The starting design was a 77-residue helical minibinder, modelled against a flavin reductase like domain-containing protein from Mycobacteriaceae.

Target sequence: MTAASSEAEVLDMIPIAAAVITSGTAAEPAGFTGSVWGEPRNPGWLAVPVSAESSTLPIAEATGRVGVNVLGAHGRPLVAAFTKRVERSAQRFCGVEWTFRDGVPVLNDGIAWFACALDAVVPFGTYRMMMCRIEHSEIRSRHSPLVWVNGRGVPAGEPTTEALR

Starting binder sequence: SVDDTSMGVAVRLMREAEARGDDALMQALVVVGLTVSRYREFKYLSADQLRALADAYLAGGRKPLTVDEIRAILRRS

Here is the predicted structure of the unmutated complex.
């Protein structure tokens, strides 16, 4: 860095998990690329930030259901599909393999998924925090998760012998 | 039960705060609920305890509570 970094530049350095957040119905699925917070030591809840302008948010509020699809190392095409600008959210599912399960769209190519009830939506400026109660979850594979950092999706690195020592 | 965990209780308090239009309390309960959920010792806090933490967070200018501050507040409540 040659001068003081902007706060936005510093925030871009934080690695975050890449996930696809889904809602809607089997006939009209909805979803967007986002991230999620969850704590394994106190399971049962996820917190999902979403833009107040998201087309998926009002759908999730209407259905009361939120799916969280954890992406693995091969998930960049899913990130792209659920980021692209579309007239209807269901268009993001074109060419994507998914099933409707436990009241949410579940992406077949994710490494894990959660089906949740949407219990609260809390405003934070231009964002909302969706408080999601986990009802069902499944690990589909134990491949490395996809991490978003510096505007790029990268696979989480494999553990090194140095990291484990 | 999930509904009896600190986060489950905090979410119930969030819904009550929403009914009153208390956005500040809703936001405080998110922050406090996420904070306490990181620690097994805080897994099953009561509604009164969570409210005390949220109130302290707001009174402190929305400065995140440390674990020691949480323990101190819980000893008083």
């Amino acid at each position: 860095m040659t001068a003081a970094s902007s706060e936005a530049e510093v925030l871009d350095m934080i690695p975050i998990a890449a996930a696809v957040i889904t809602s809607g119905t089997a006939a009209e699925p909805a979803g967007f690329t986002g991230s999620v917070w969850g704590e394994p030591r106190n399971p049962g809840w996820l917190a999902v930030p979403v833009s107040a302008e998201s087309s998926t948010l009002p759908i999730a509020e209407a259905t009361g259901r939120v799916g969280v699809n954890v992406l693995g190392a091969h998930g960049r095409p899913l990130v792209a599909a659920f980021t692209k600008r579309v007239e209807r959210s269901a268009q993001r599912f074109c060419g994507v393999e998914w099933t409707f399960r436990d009241g949410v769209p579940v992406l077949n190519d994710g490494i894990a998924w959660f089906a949740c009830a949407l219990d609260a939506v809390v405003p934070f400026g231009t964002y909302r925090m969706m408080m999601c109660r986990i009802e069902h979850s499944e690990i589909r594979s134990r491949h490395s998760p996809l991490v978003w950092v510096n505007g790029r999706g990268v696979p989480a690195g494999e553990p090194t012998t140095e990291a484990l020592r | 039960s999930v509904d009896d965990t600190s986060m489950g209780v905090a979410v119930r308090l969030m819904r009550e705060a929403e009914a009153r239009g208390d956005d500040a309390l809703m936001q405080a309960l998110v922050v406090v609920g996420l904070t306490v959920s990181r620690y097994r010792e805080f897994k099953y806090l009561s509604a009164d305890q969570l409210r005390a933490l949220a109130d302290a967070y707001l009174a402190g200018g929305r400065k995140p509570l440390t674990v020691d501050e949480i323990r101190a507040i819980l000893r008083r409540s």

All the structures and binding effects that follow came from computation, and none from measurement.

The binder laid its first two helices across a largely hydrophobic patch of the target's strands. From helix 1, M7, V11 and M14 covered target W45, D119, A120, V122 and M131. From helix 2, D23, M26, Q27 and V30 lay along target V122, P123 and F124, and L34 met target W37. Binder V2, near the N-terminus, sat against target G44, W45 and R133, while binder S37 and K43 reached the loop carrying target N42.

## Step 1: M26→I

When M26→I was introduced into the starting design, predicted binding declined sharply. The methionine, in helix 2, had rested on target V122, and with isoleucine no reliable bound arrangement emerged. Both residues are hydrophobic, so shape was the likelier problem: isoleucine branches at the β-carbon, close to the backbone, and lacks methionine's flexible reach.

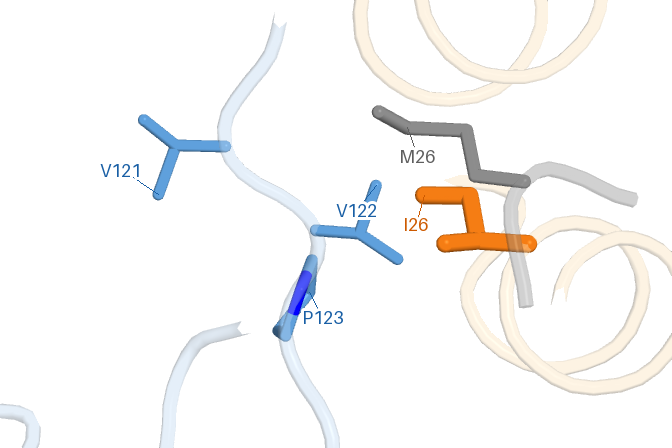
M26→I beside target V121, V122 and P123, with the old side chain gray, the new one orange and the target's residues blue. Each close-up shows one of several predicted models, with close polar atoms joined by dashes; the discussion ignores those that don't recur across predictions.

## Step 2: M26→Q

The verdict on M26→Q was a predicted gain in binding. Glutamine kept the contact with target V122. Like methionine, it is long and unbranched near the backbone, and its polar tip may have suited a partly exposed position. Elsewhere, binder R38 gained a backbone hydrogen bond to target R41, although their positive charges also came close. This variant became the baseline, the best design so far and the one on which further edits were made.

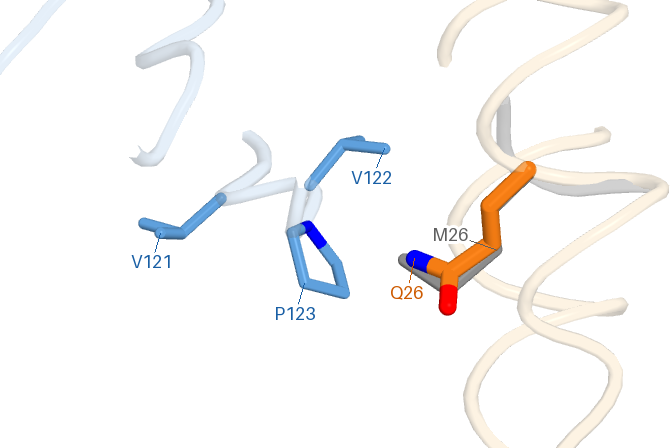
M26→Q with target V121, V122 and P123.

## Step 3: D23→V and L74→V

With D23→V and L74→V together, the predicted grip on the target was far tighter than before. Position 23, in helix 2, only grazed target P123 as either aspartate or valine, and position 74, in helix 4, had no lasting contact with the target in either form. The contacts therefore did not explain the gain. Removing a charge beside a nonpolar proline ring may have helped, but neither edit was tested alone. Both entered the baseline.

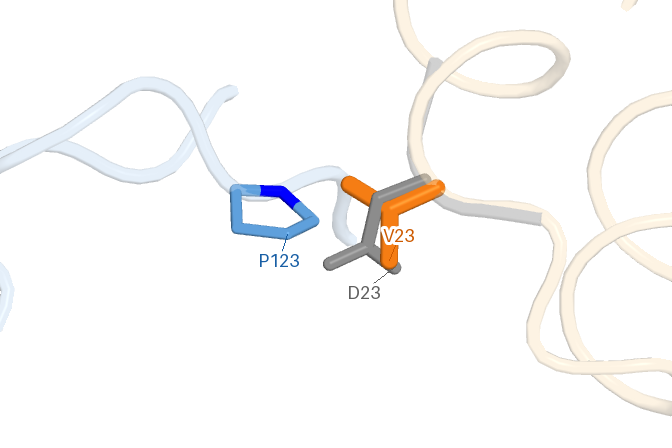
D23→V next to target P123.

## Step 4: R38→P

Predicted engagement of the target waned steeply with R38→P. The arginine, late in helix 2, had sat near the like-charged target R41, so removing it might have seemed attractive. Yet the proline variant found no convincing pose. Proline lacks an amide hydrogen and restricts the backbone, and it may have distorted the end of the helix. R38 stayed.

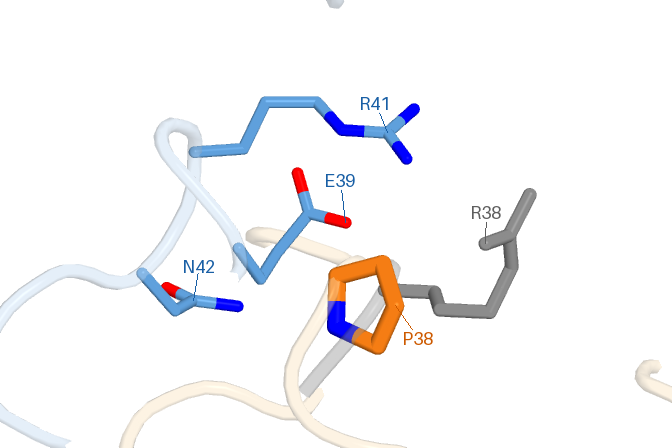
R38→P, laid onto the earlier design's pose, with target E39, R41 and N42.

## Step 5: Q27→N

The binder bearing Q27→N was predicted to stick far less well than the baseline. In helix 2, Q27 had hydrogen-bonded to the backbone of target P123 while lying against target F124. With asparagine, the binder could not be placed with confidence. The amide group was the same, but a side chain one carbon shorter probably could not deliver it to the same spot. Q27 was retained.

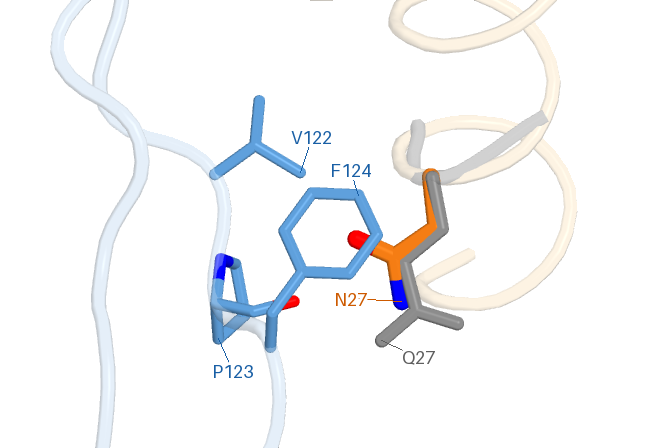
Q27→N, overlaid on the earlier design's pose, with target V122, P123 and F124.

## Step 6: V36→I

Under V36→I, the modelled interaction with the target was essentially unaffected. Valine and isoleucine alike only brushed target N42 from this helix 2 position. An extra carbon on a similar side chain, at the margin of the interface, apparently had little to gain or disturb. The baseline kept V36.

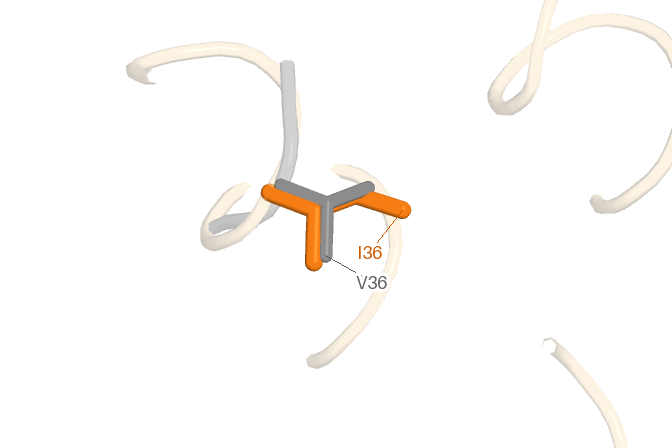
V36→I, with no target residue near enough to be drawn.

## Step 7: M14→A

When M14→A was introduced, predicted binding fell steeply. The methionine had reached from helix 1 to target A120, V122 and M131, and the alanine variant had no dependable pose. Alanine suits helices well, so the likely cost was the hydrophobic packing that a lone methyl group could not supply. The edit was dropped.

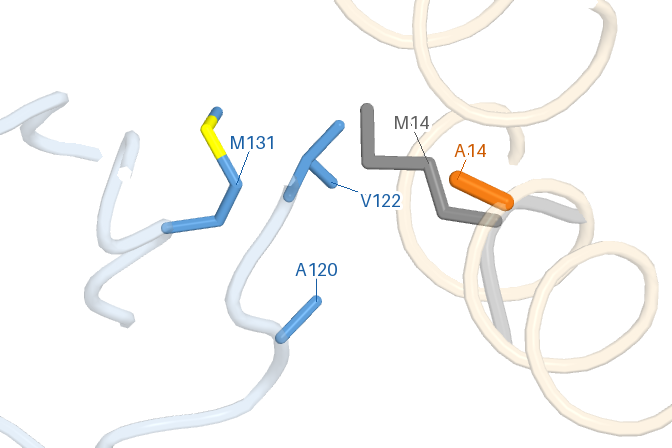
M14→A, placed on the earlier design's pose, with target A120, V122 and M131.

## Step 8: R38→Y

For R38→Y, the verdict was a predicted loss of binding. Tyrosine removed the like-charge pairing with target R41, hydrogen-bonded to target W37, and lay against both W37 and E39. These contacts looked favorable and did not account for the decline, a reminder that adding contacts need not improve a design. Arginine had now outperformed both proline and tyrosine, and it remained.

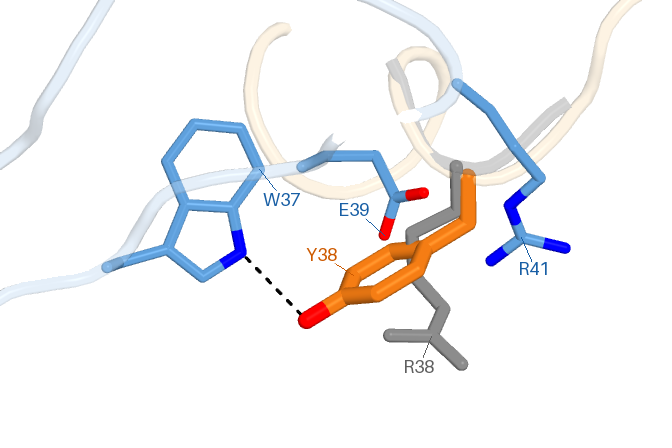
R38→Y with target W37, E39 and R41.

## Step 9: M7→T and R40→P

The variant combining M7→T and R40→P had a far looser predicted grip. In helix 1, M7 had spanned target W37, W45 and M131. Threonine kept only W45 of these and added a hydrogen bond to target N42. In the loop after helix 2, proline gave up the contact that R40 had made with target R41.

Binder S37 gained packing against target N42, but binder V2, M14 and K43 lost their contacts with target R133, M131 and N42, respectively. Thinner hydrophobic cover, a stiffer loop or both could have been responsible. Neither edit was kept.

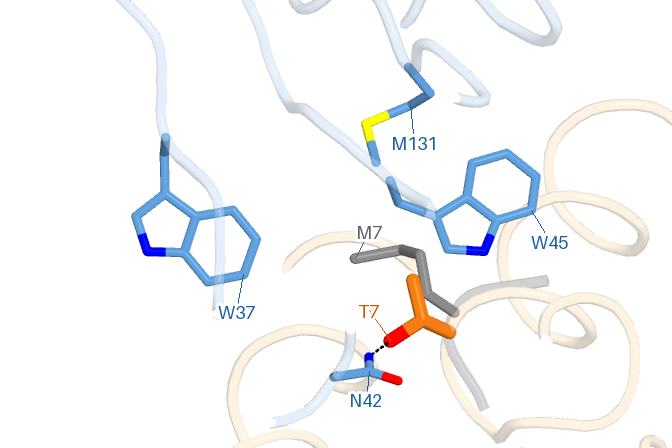
M7→T with target W37, N42, W45 and M131.

## Step 10: L34→W

Modelled engagement of the target dropped sharply with L34→W. The leucine in helix 2 had leaned on target W37, and the tryptophan variant yielded no trustworthy complex. Aromatic rings can pack well together, but a large, rigid indole was probably more than this space could hold. The baseline was unchanged.

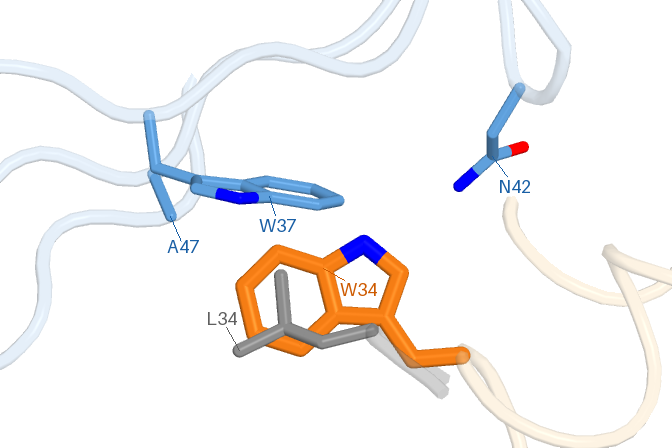
L34→W with target W37, N42 and A47.

## Step 11: V2→L

The binder carrying V2→L was expected to stick much more weakly than the baseline. V2, in the N-terminal loop, had nestled against target G44, W45 and R133, with a backbone hydrogen bond to W45. With leucine, the placement of the binder became uncertain. Its longer side chain may have crowded a spot where the two backbones needed to approach closely. V2 stayed.

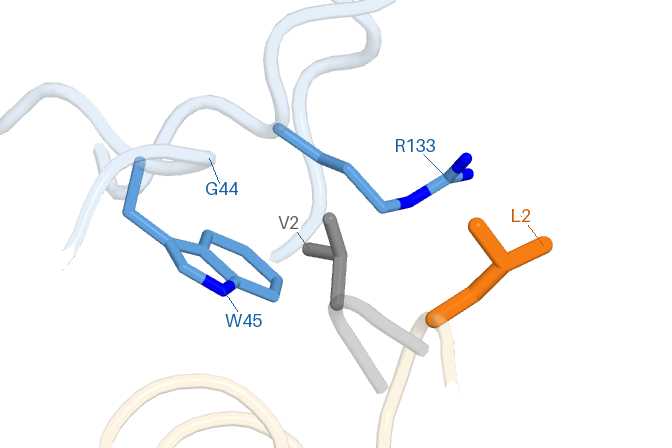
V2→L, laid onto the earlier design's pose, with target G44, W45 and R133.

## Step 12: Y39→I

Under Y39→I, the predicted interaction was strongly disfavored. The tyrosine, in the loop just after helix 2, had made only glancing contact with target N42, yet the isoleucine variant had no well-defined pose. So faint a contact did not explain the loss. Tyrosine may instead have supported the shape of the binder's own loop, and it was retained.

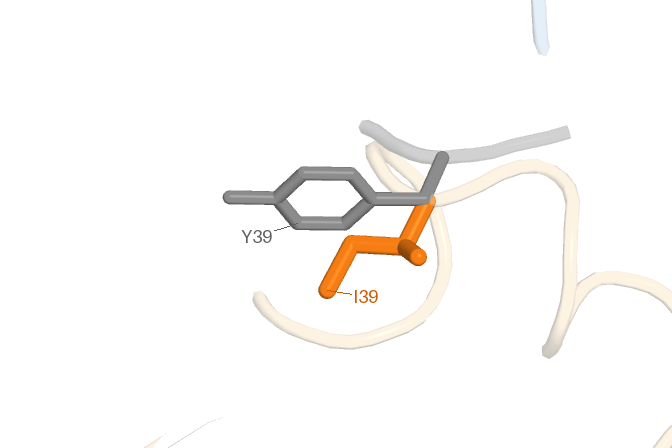
Y39→I, with no target residue close enough to appear.

## Step 13: Q27→I

When Q27→I was introduced, computed binding declined heavily, and no credible complex emerged. Isoleucine might seem a good neighbor for target F124, but its side chain cannot reproduce glutamine's hydrogen bond to the backbone of target P123. Together with the asparagine result, this suggested that the position needed both a polar group and the right reach. Q27 again remained.

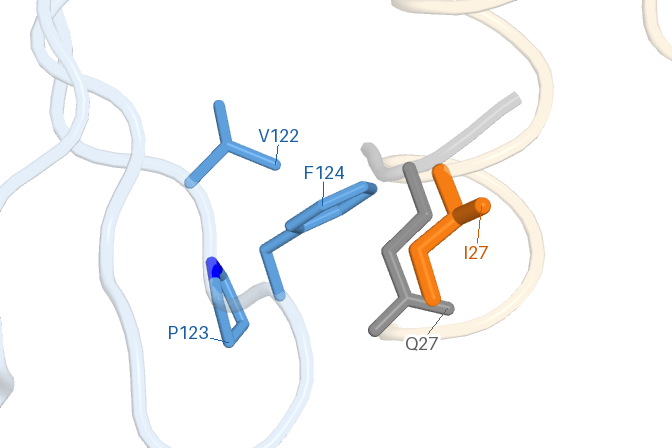
Q27→I with target V122, P123 and F124.

## Step 14: L34→M

L34→M returned a verdict of improved predicted binding. Methionine preserved the contact with target W37 and extended to target M129, while binder S37 gained a contact with target E39. Set beside the tryptophan result, this suggested a narrow space that a slender, flexible chain could follow and a broad ring could not. The edit joined the baseline.

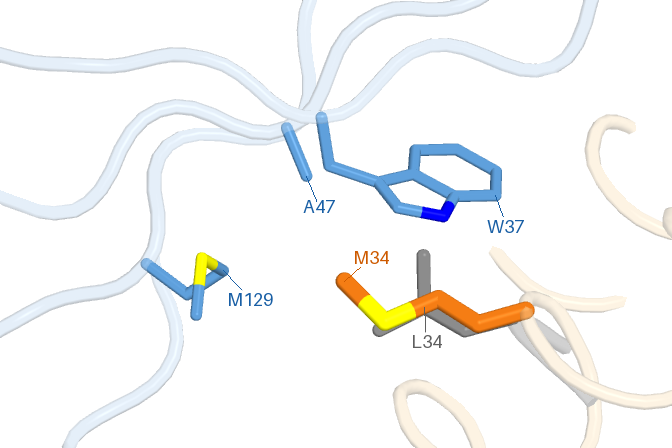
L34→M with target W37, A47 and M129.

## Step 15: V2→P and D3→E

With V2→P and D3→E, the predicted grip was about as tight as before. Proline kept valine's contacts with target G44 and R133 and the backbone hydrogen bond to target W45, and it added packing against W45. Being compact, it may have fitted where leucine had not.

Next door, D3 had formed a salt bridge with target R133 while sitting near the like-charged target D119. Glutamate lost both interactions and simply rested on R133. Binder T5 also gained a hydrogen bond to target W45. Gains and losses may have cancelled, and neither edit was carried forward.

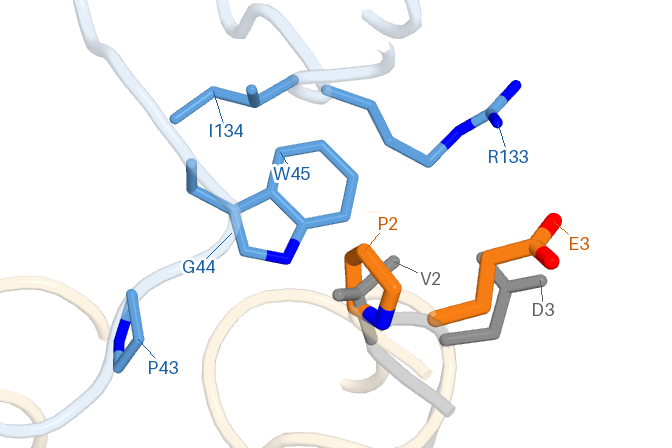
V2→P and D3→E with target P43, G44, W45, R133 and I134.

## Step 16: M14→I and Q27→H

Predicted engagement waned greatly when M14→I was paired with Q27→H. Isoleucine held on to target V122 but lost A120 and M131. Histidine still lay against target F124 but lacked the hydrogen bond to the P123 backbone. Binder Q26 also lost target V122, although binder V2 gained packing against target W45. Both edits gave up contacts that earlier steps had suggested were valuable, so neither could be singled out. Both were discarded.

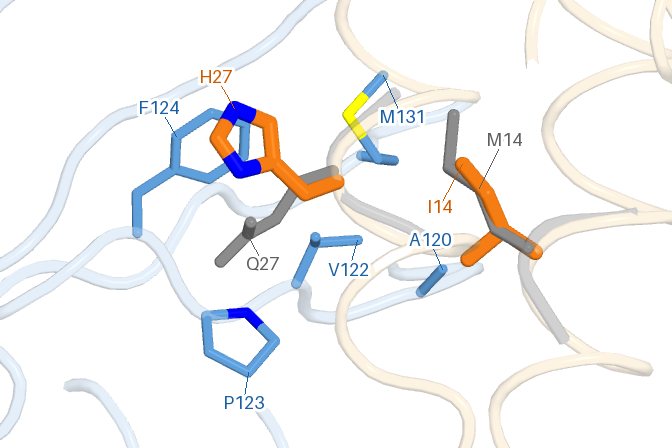
M14→I and Q27→H with target A120, V122, P123, F124 and M131.

## The best design

The best design was the baseline from step 14, carrying D23→V, M26→Q, L34→M and L74→V. It was predicted to bind far better than the starting design, with a confidently modelled interface.

Final binder sequence: SVDDTSMGVAVRLMREAEARGDVALQQALVVVGMTVSRYREFKYLSADQLRALADAYLAGGRKPLTVDEIRAIVRRS

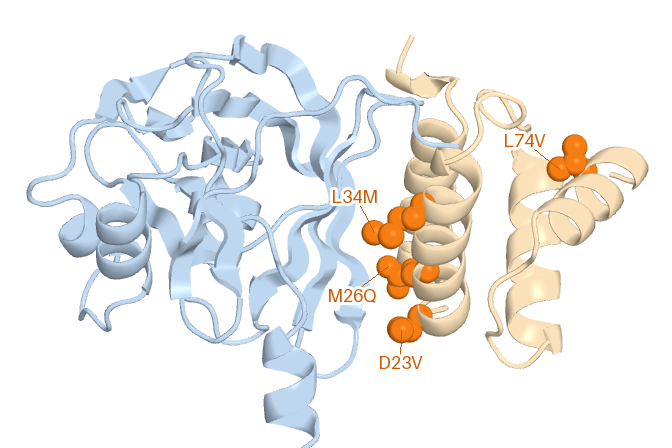
The whole final complex, with the target pale blue, the binder pale orange and the side chains that differ from the start shown as orange spheres.

## What this target wants

The predictions favored hydrophobic cover over target W37, W45, V122, F124, M129 and M131, supplied by binder M7, V11, M14, V30 and M34. Long, flexible methionine did best at positions 14 and 34. It also gave broad cover at position 7, although that position was edited only as part of a pair, and V11 and V30 were never varied.

Along the strand edge, the predictions favored glutamine at binder position 27, to reach the backbone of target P123, and at position 26, to lie on target V122. They also favored a compact residue at position 2, arginine at 38 and tyrosine at 39. Valines at 23 and 74 were supported only together.

The edits to avoid, on these predictions, were those that shortened the side chain at 14 or 27, removed the hydrogen bond at 27, added bulk at 2 or 34, or placed isoleucine at 26 or 39 or proline at 38.